Side-chain replacements in a minibinder against sporulation protein cse60

The target was sporulation protein cse60 from the Terrabacteria group.

Target sequence: MLYTFFGDIMKVKVIDEGHEKDLEESINNFIKENNIDIIDIKFNSSCSIYGEEQIYCFSALIMYESNNKE

Starting binder sequence: SPGWRRRMRELIEALPPDSGARNMLQHVYFYVQDEEYMEALIEVLEPAEGGDELRFLEALNEAVQSLPDSPEIEAVKRMLAAMVEEARRAQ

Folding the sequences together gives this model.
């Protein structure tokens, strides 16, 4: 899809969580609690290392159209 | 989460919710997810934080030129170039 900015119809939401199940829940809640049409959802995960600990970030970019008049 | 992630979210949240600048910064944040690139980008953007939209768009357009190549980032670059031109004409 050509990456175009449609001004007042396409919006994006980025959600980050520390666990995959939390990300899934947050995505589902966003969809349920809003009157939107999903265009696409992209996922990403990353791992950062601090000393001996690994920190994960699970991210989603949600591209959508709002059915609300905003 | 890492300090750069928090700072990026703060920069994004400071932008108007429906603005093209916020949209583009959210895409960059999502697509790159790399501490070194994001810290360099934050350094370029911070002086423009809270300023007018054109100044921020120009700073963001400059900052994205050093990001890793990908089809997604190339699309962001094209969109930013167009947004900067439009904002300049609107002055």
């Amino acid at each position: 899809m050509l990456y175009t900015f449609f001004g007042d119809i396409m919006k994006v939401k980025v959600i980050d969580e520390g666990h995959e199940k939390d990300l899934e829940e947050s995505i589902n809640n966003f969809i349920k609690e809003n009157n939107i049409d999903i265009i696409d959802i992209k996922f990403n995960s990353s791992c950062s290392i601090y000393g001996e600990e690994q920190i994960y970030c699970f991210s989603a970019l949600i591209m959508y159209e709002s059915n609300n008049k905003e | 989460s890492p300090g750069w992630r928090r700072r990026m979210r703060e920069l994004i949240e400071a932008l108007p919710p429906d603005s093209g600048a916020r949209n583009m910064l959210q895409h960059v944040y999502f697509y790159v997810q790399d501490e070194e690139y994001m810290e360099a980008l934050i350094e370029v953007l911070e002086p423009a934080e809270g300023g007018d939209e054109l100044r921020f768009l120009e700073a963001l357009n400059e900052a994205v030129q050093s990001l890793p190549d990908s089809p997604e980032i190339e699309a962001v670059k094209r969109m930013l170039a167009a947004m900067v031109e439009e904002a300049r004409r609107a002055q």

All structures and changes in binding were predicted by computation, and none was confirmed by measurement.

1. Relative to the starting design, F30->E + A75->F made a far poorer predicted binder. F30, on binder helix 2, had rested against target K42, F43, N44, S59, A60 and L61, with a backbone hydrogen bond to N44, whereas A75 on helix 5 had no lasting contact. The variant could not be placed reliably. Putting a charge into the ring's site probably cost more, although neither replacement was tested alone.

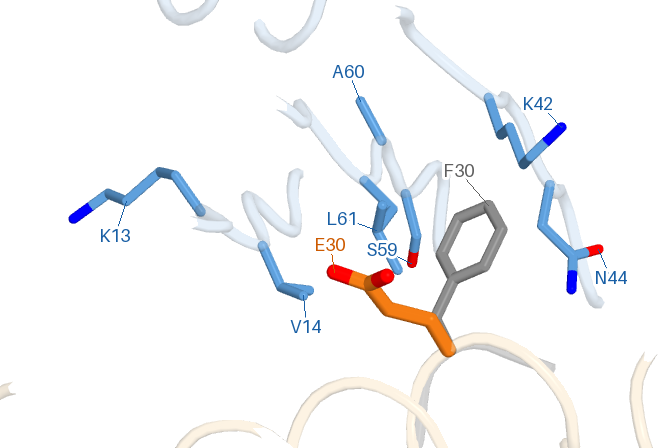
F30->E laid onto the earlier pose near target K42, N44, S59 and L61, with the old side chain gray, the new one orange and target residues blue. The close-ups each come from a single predicted structure, whose polar contacts are dashed; the discussion ignores those that don't recur across predictions.

2. The predicted interface for P2->E + R5->P + F30->K + Q33->N was far worse than that of the running best. Binder P2 had touched target Y50, R5 had engaged target S46 and C57, and Q33 had hydrogen-bonded to target S59. No dependable complex emerged. Losing the F30 ring and introducing proline into helix 1 were both plausible causes.

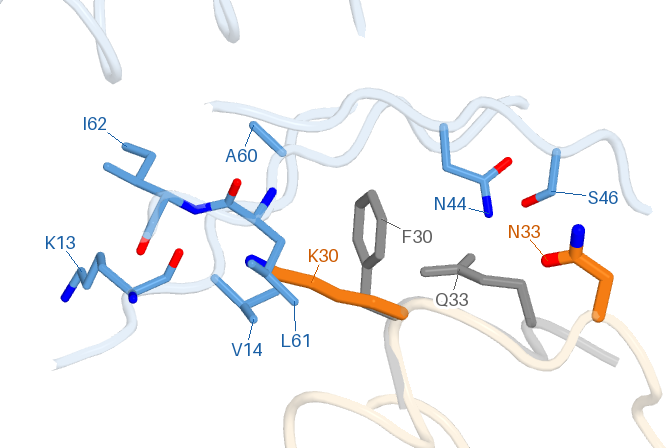
F30->K + Q33->N laid onto the earlier pose, with target V14, N44, S46 and L61.

3. In comparison to the running best, the binder carrying P2->F + N23->Q showed a loss of predicted affinity. P2, in the N-terminal loop, had lain against target Y50, and N23 on helix 2 against target V12. Both replacements added bulk, but the variant's position was too uncertain for contacts to explain the loss.

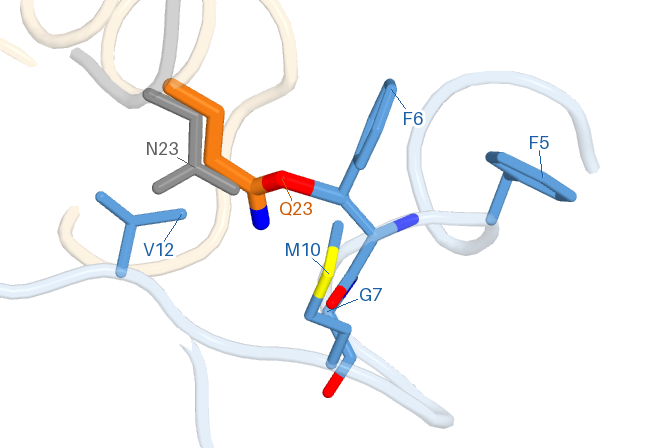
N23->Q with target F5, F6, M10 and V12.

4. The Q33->K variant was expected to bind far less avidly than the running best. Q33, in the loop after helix 2, had hydrogen-bonded to target S59, and with lysine the binder had no well-defined placement. A longer, positively charged side chain may have been ill suited to this neutral polar site.

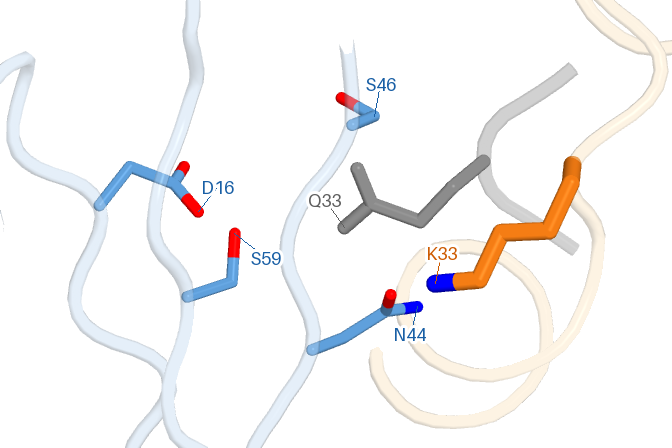
Q33->K laid onto the earlier pose, with target D16, N44, S46 and S59.

5. Against the running best, P2->I + R9->N + Q26->W + H27->W gave weaker modelled binding. R9 on helix 1 had formed a salt bridge with target D16, while Q26 and H27 on helix 2 together covered target V12, V14 and L61. The new arrangement was unresolved. Removal of the charge or crowding by two tryptophans could have contributed.

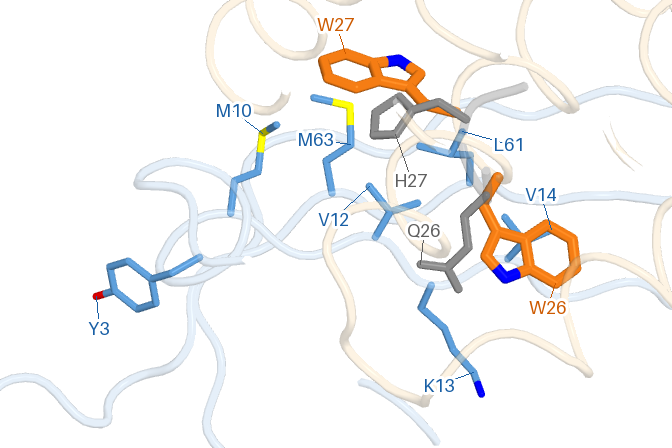
Q26->W + H27->W with target M10, V12, V14 and L61.

6. Predicted binding after Y29->V was much weaker. Y29 on helix 2 had lain across target V14 and D16 and hydrogen-bonded to D16, and the variant could not be positioned with confidence. Valine has neither the reach of the ring nor its hydroxyl, and it favors helices less, any of which might have mattered.

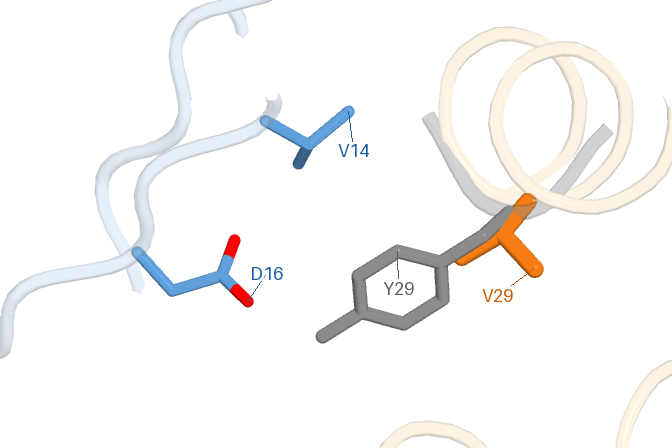
Y29->V laid onto the earlier pose, with target V14 and D16.

7. Relative to the running best, still the starting design, H27->M + M83->Q made a better predicted binder. M27 kept the histidine's contacts with target V12 and L61, and a flexible nonpolar chain plausibly suited those aliphatic residues better. Q83 on helix 5 gained a contact with target F5, so either replacement could have helped. Binder Y31 lost its contact with target K42. Both replacements were carried forward.

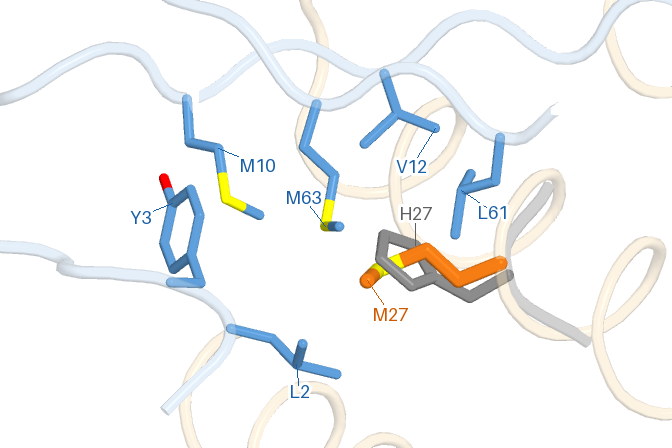
H27->M with target M10, V12, L61 and M63.

8. The predicted interface for P2->Q + G20->P + Q26->A + M79->E was better than that of the running best. Where P2 had only grazed target Y50, Q2 lay against Y50 and I55 and hydrogen-bonded to target S48. A26 gave up hydrogen bonds to the backbone of target V12 and V14 and, like P20 and E79, made only glancing contacts. The binder shifted, pairing its E13 with target K13, its E35 with target Y50 and its R9 more closely with target D16, while its D18 lost a salt bridge to target K11. The gain may have reflected this overall reseating, and all four replacements were kept.

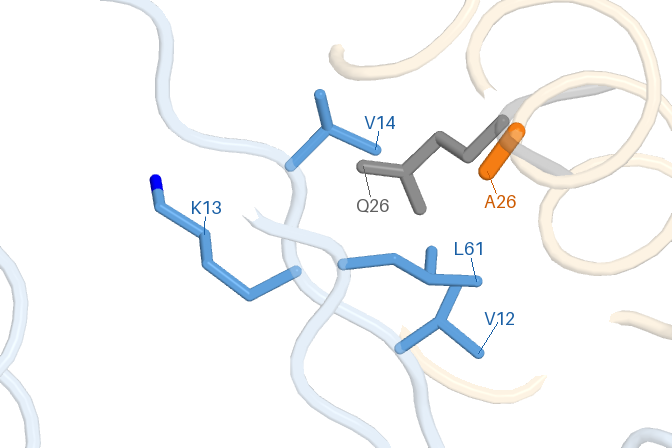
Q26->A with target V12, K13, V14 and L61.

9. Compared with the running best, the binder carrying E35->A lost predicted affinity. E35 on helix 3 had leaned on target Y50 and hydrogen-bonded to it, whereas alanine made no steady contact. Packing of binder Q2 on target Y50 and of binder D18 on target K11 also disappeared. The glutamate probably helped secure the tyrosine by accepting a hydrogen bond from its hydroxyl.

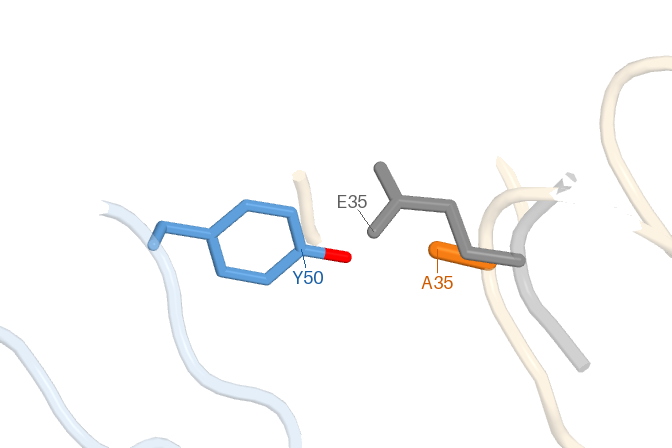
E35->A with target Y50.

10. The R9->Q variant was expected to bind more avidly than the running best. In place of the arginine's salt bridge, Q9 hydrogen-bonded to both target D16 and the backbone of target V14. Binder R5 took over the salt bridge to D16, and binder Q2 gained a hydrogen bond to target Y50. An amide, able to donate and accept, apparently matched the strand while leaving the charge pairing to R5. The replacement was retained.

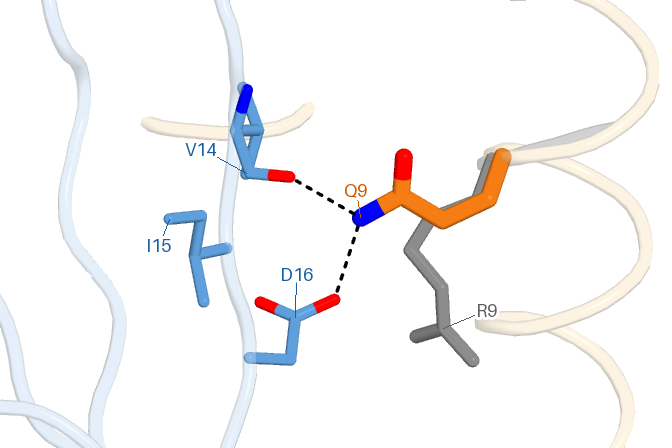
R9->Q with target V14, I15 and D16.

11. Against the running best, Q2->M + P20->L gave weaker computed binding. M2 rested on target Y50 but lacked the glutamine's hydrogen bonds to target S48 and Y50. Binder position 20 had no persistent contact with either side chain. The lost hydrogen bonds were the likelier cause, although an effect of leucine on helix 2 was not excluded.

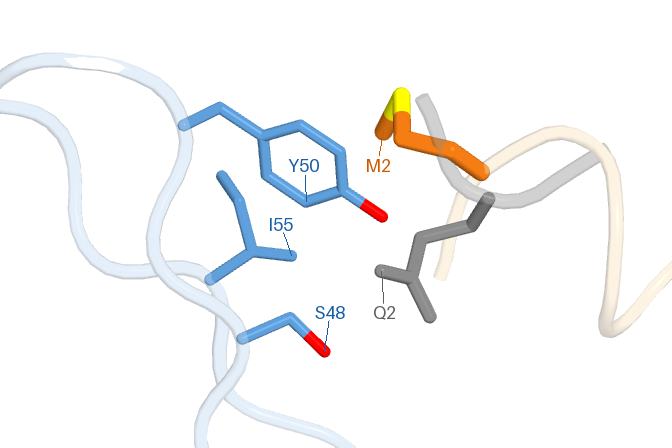
Q2->M with target S48, Y50 and I55.

12. Predicted binding after Q2->I + E13->R was much weaker, and no reliable bound arrangement was found. Isoleucine could not supply the side-chain hydrogen bonds to target S48 and Y50. E13 on helix 1 had formed a salt bridge with target K13, so arginine may have turned attraction into repulsion. The two effects were not separated.

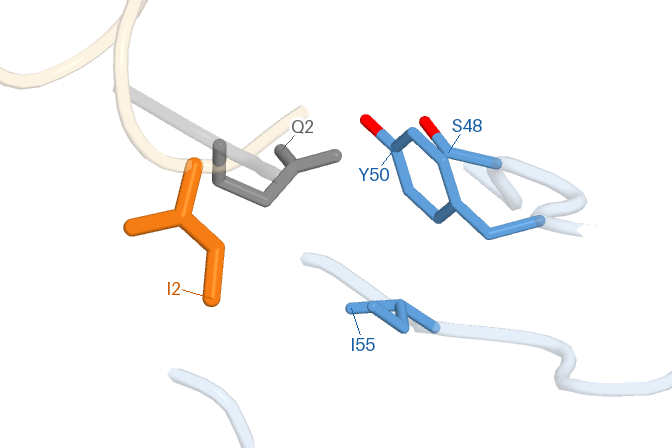
Q2->I laid onto the earlier pose, with target S48, Y50 and I55.

13. Relative to the running best, R22->M + N23->I made a better predicted binder. R22 had scarcely reached target V12, whereas M22 and I23 both settled against it. Fuller nonpolar cover of this valine by helix 2 seemed to outweigh the loss of the hydrogen bond from N23 to the target M10 backbone and of the salt bridge from binder E13 to target K13. Both replacements were carried forward.

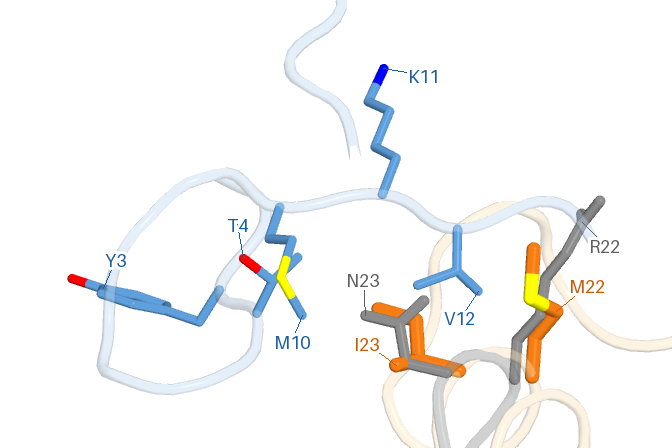
R22->M + N23->I with target M10, K11 and V12.

14. The predicted interface for Q9->R + I23->N + A26->R + E79->Q was far worse than that of the running best. R9 formed a salt bridge with target D16 but lacked the bond to the target V14 backbone. R26 hydrogen-bonded to the target V12 backbone, yet brought its positive charge close to target K13. N23 still touched V12, while Q79 had no stable contact. Binder Q33 regained its bond to target S59, but M22 and F30 parted from target V12 and V14, respectively. Repulsion and poorer nonpolar packing may both have contributed.

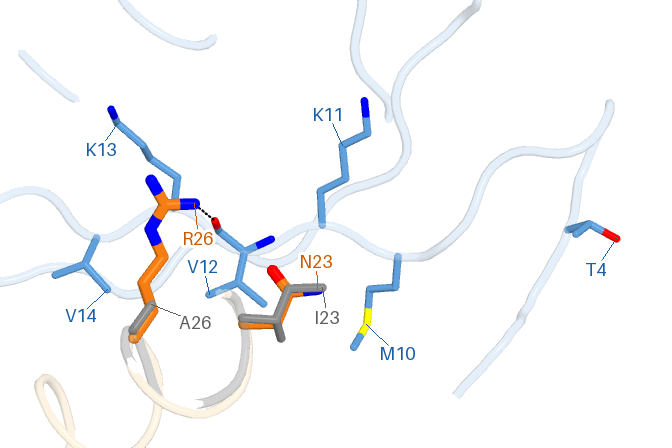
I23->N + A26->R with target M10, V12, K13 and V14.

15. In comparison to the running best, the binder carrying R5->K + Q9->N + Y31->Q + E79->W showed a large loss of predicted affinity. R5 and Q9 had jointly held target D16, Y31 had lain on target L61, and E79 had brushed target F5. The variant's placement was uncertain. Lysine and asparagine preserve charge and amide chemistry but alter geometry and reach, which may have disrupted the D16 network, although the other replacements could also have been responsible.

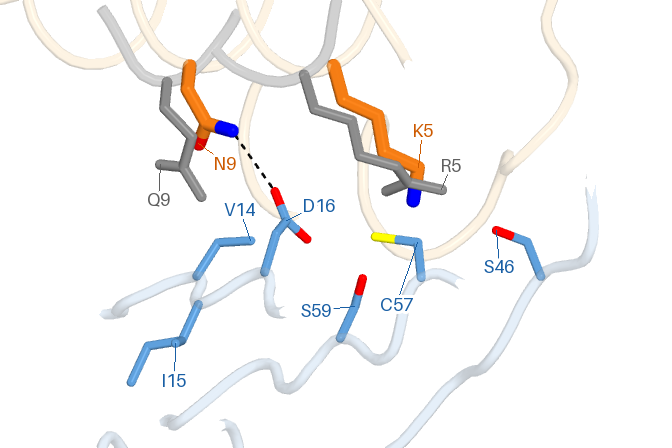
R5->K + Q9->N with target V14, D16, S46 and C57.

16. The Y29->R + F30->K variant was expected to bind far less avidly than the running best. The two rings had covered a surface spanning target V14, D16, K42 to N44 and S59 to L61, and no trustworthy complex was obtained without them. Flexible cations were probably poor substitutes, particularly beside target K42.

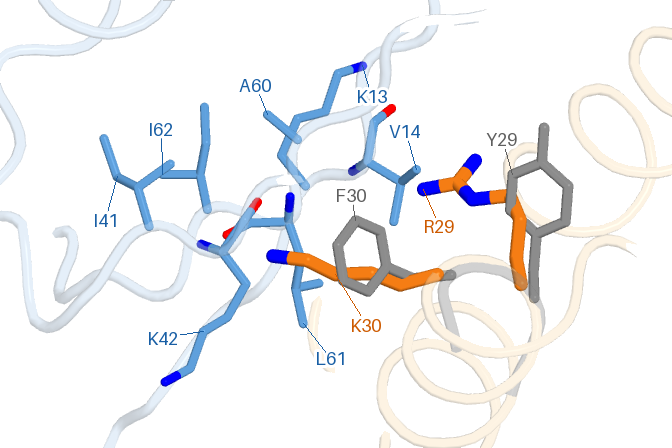
Y29->R + F30->K laid onto the earlier pose, with target K13, V14, K42 and L61.

17. Against the running best, Y31->H + Q33->S gave weaker modelled binding. Y31 on helix 2 had contacted target L61, whereas H31 lay against target Y3 and hydrogen-bonded to it. Binder position 33 made only marginal contacts before and after, and binder Q2 lost its hydrogen bond to target Y50. The new Y3 interaction apparently did not offset these losses.

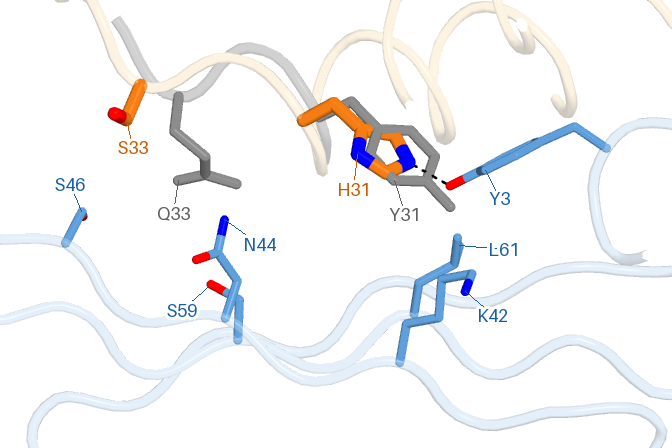
Y31->H + Q33->S with target Y3, N44, S46, S59 and L61.

18. Predicted binding after F30->Y was weaker. Y30 occupied much the same site and hydrogen-bonded to the backbone of target F43 and N44, but no longer packed against target V14 or F43. Binder Y31 and E79 gained contacts with target K42 and L2, respectively. The hydroxyl may have cost more in lost hydration and altered ring fit than these contacts returned.

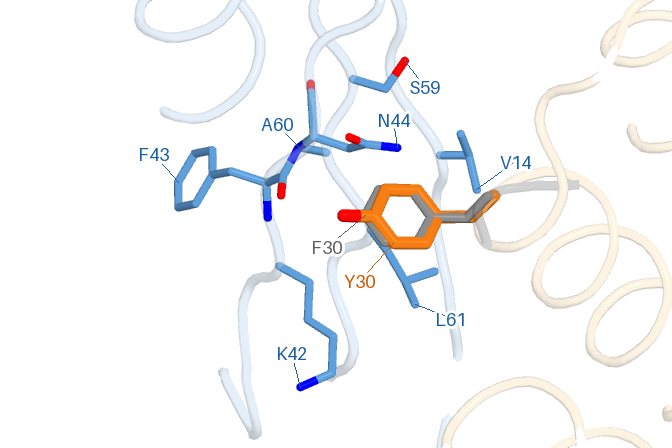
F30->Y with target V14, K42, F43, N44 and L61.

The overall best design came from trial 13. It carried P2->Q + R9->Q + G20->P + R22->M + N23->I + Q26->A + H27->M + M79->E + M83->Q and was predicted to bind far better than the starting design, through a confidently modelled interface.

Final binder sequence: SQGWRRRMQELIEALPPDSPAMIMLAMVYFYVQDEEYMEALIEVLEPAEGGDELRFLEALNEAVQSLPDSPEIEAVKRELAAQVEEARRAQ

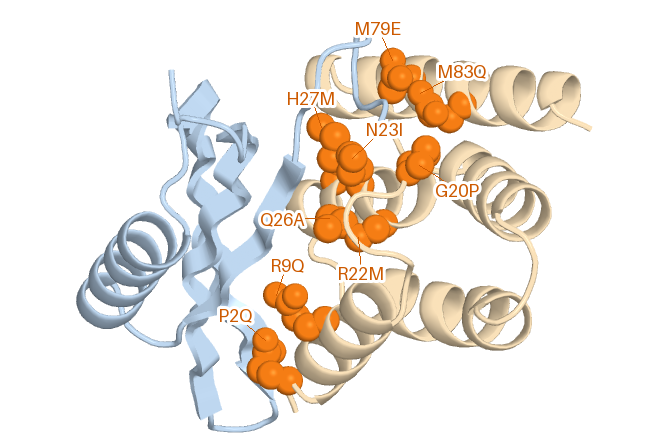
The whole final complex, with the target pale blue, the binder pale orange and the side chains that differ from the start as orange spheres.

The predictions favored a largely nonpolar face of binder helix 2 laid across the target's strands. At its center, F30 covered target V14, K42 to N44 and S59 to L61, a site where even tyrosine did worse. Beside it, binder Y29 spanned target V14 and D16, and Y31 lay on target L61. Target V12 appeared to prefer nonpolar partners such as M22, I23 and M27, although these were introduced only in combinations, and M27 was not among the main final contacts.

Around this core, the predictions favored polar side chains of suitable reach: R5 and Q9 for target D16, S46 and the V14 backbone, and Q2 and E35 for target Y50. Binder D18 also paired with target K11 in the final complex. The predictions disfavored valine at binder position 29, lysine at 33 and alanine at 35. Combined replacements further suggested avoiding charges at 29 and 30, arginine near target K13, and large nonpolar residues at position 2. Additional hydrogen bonds did not reliably improve predicted binding when nonpolar packing was lost alongside them.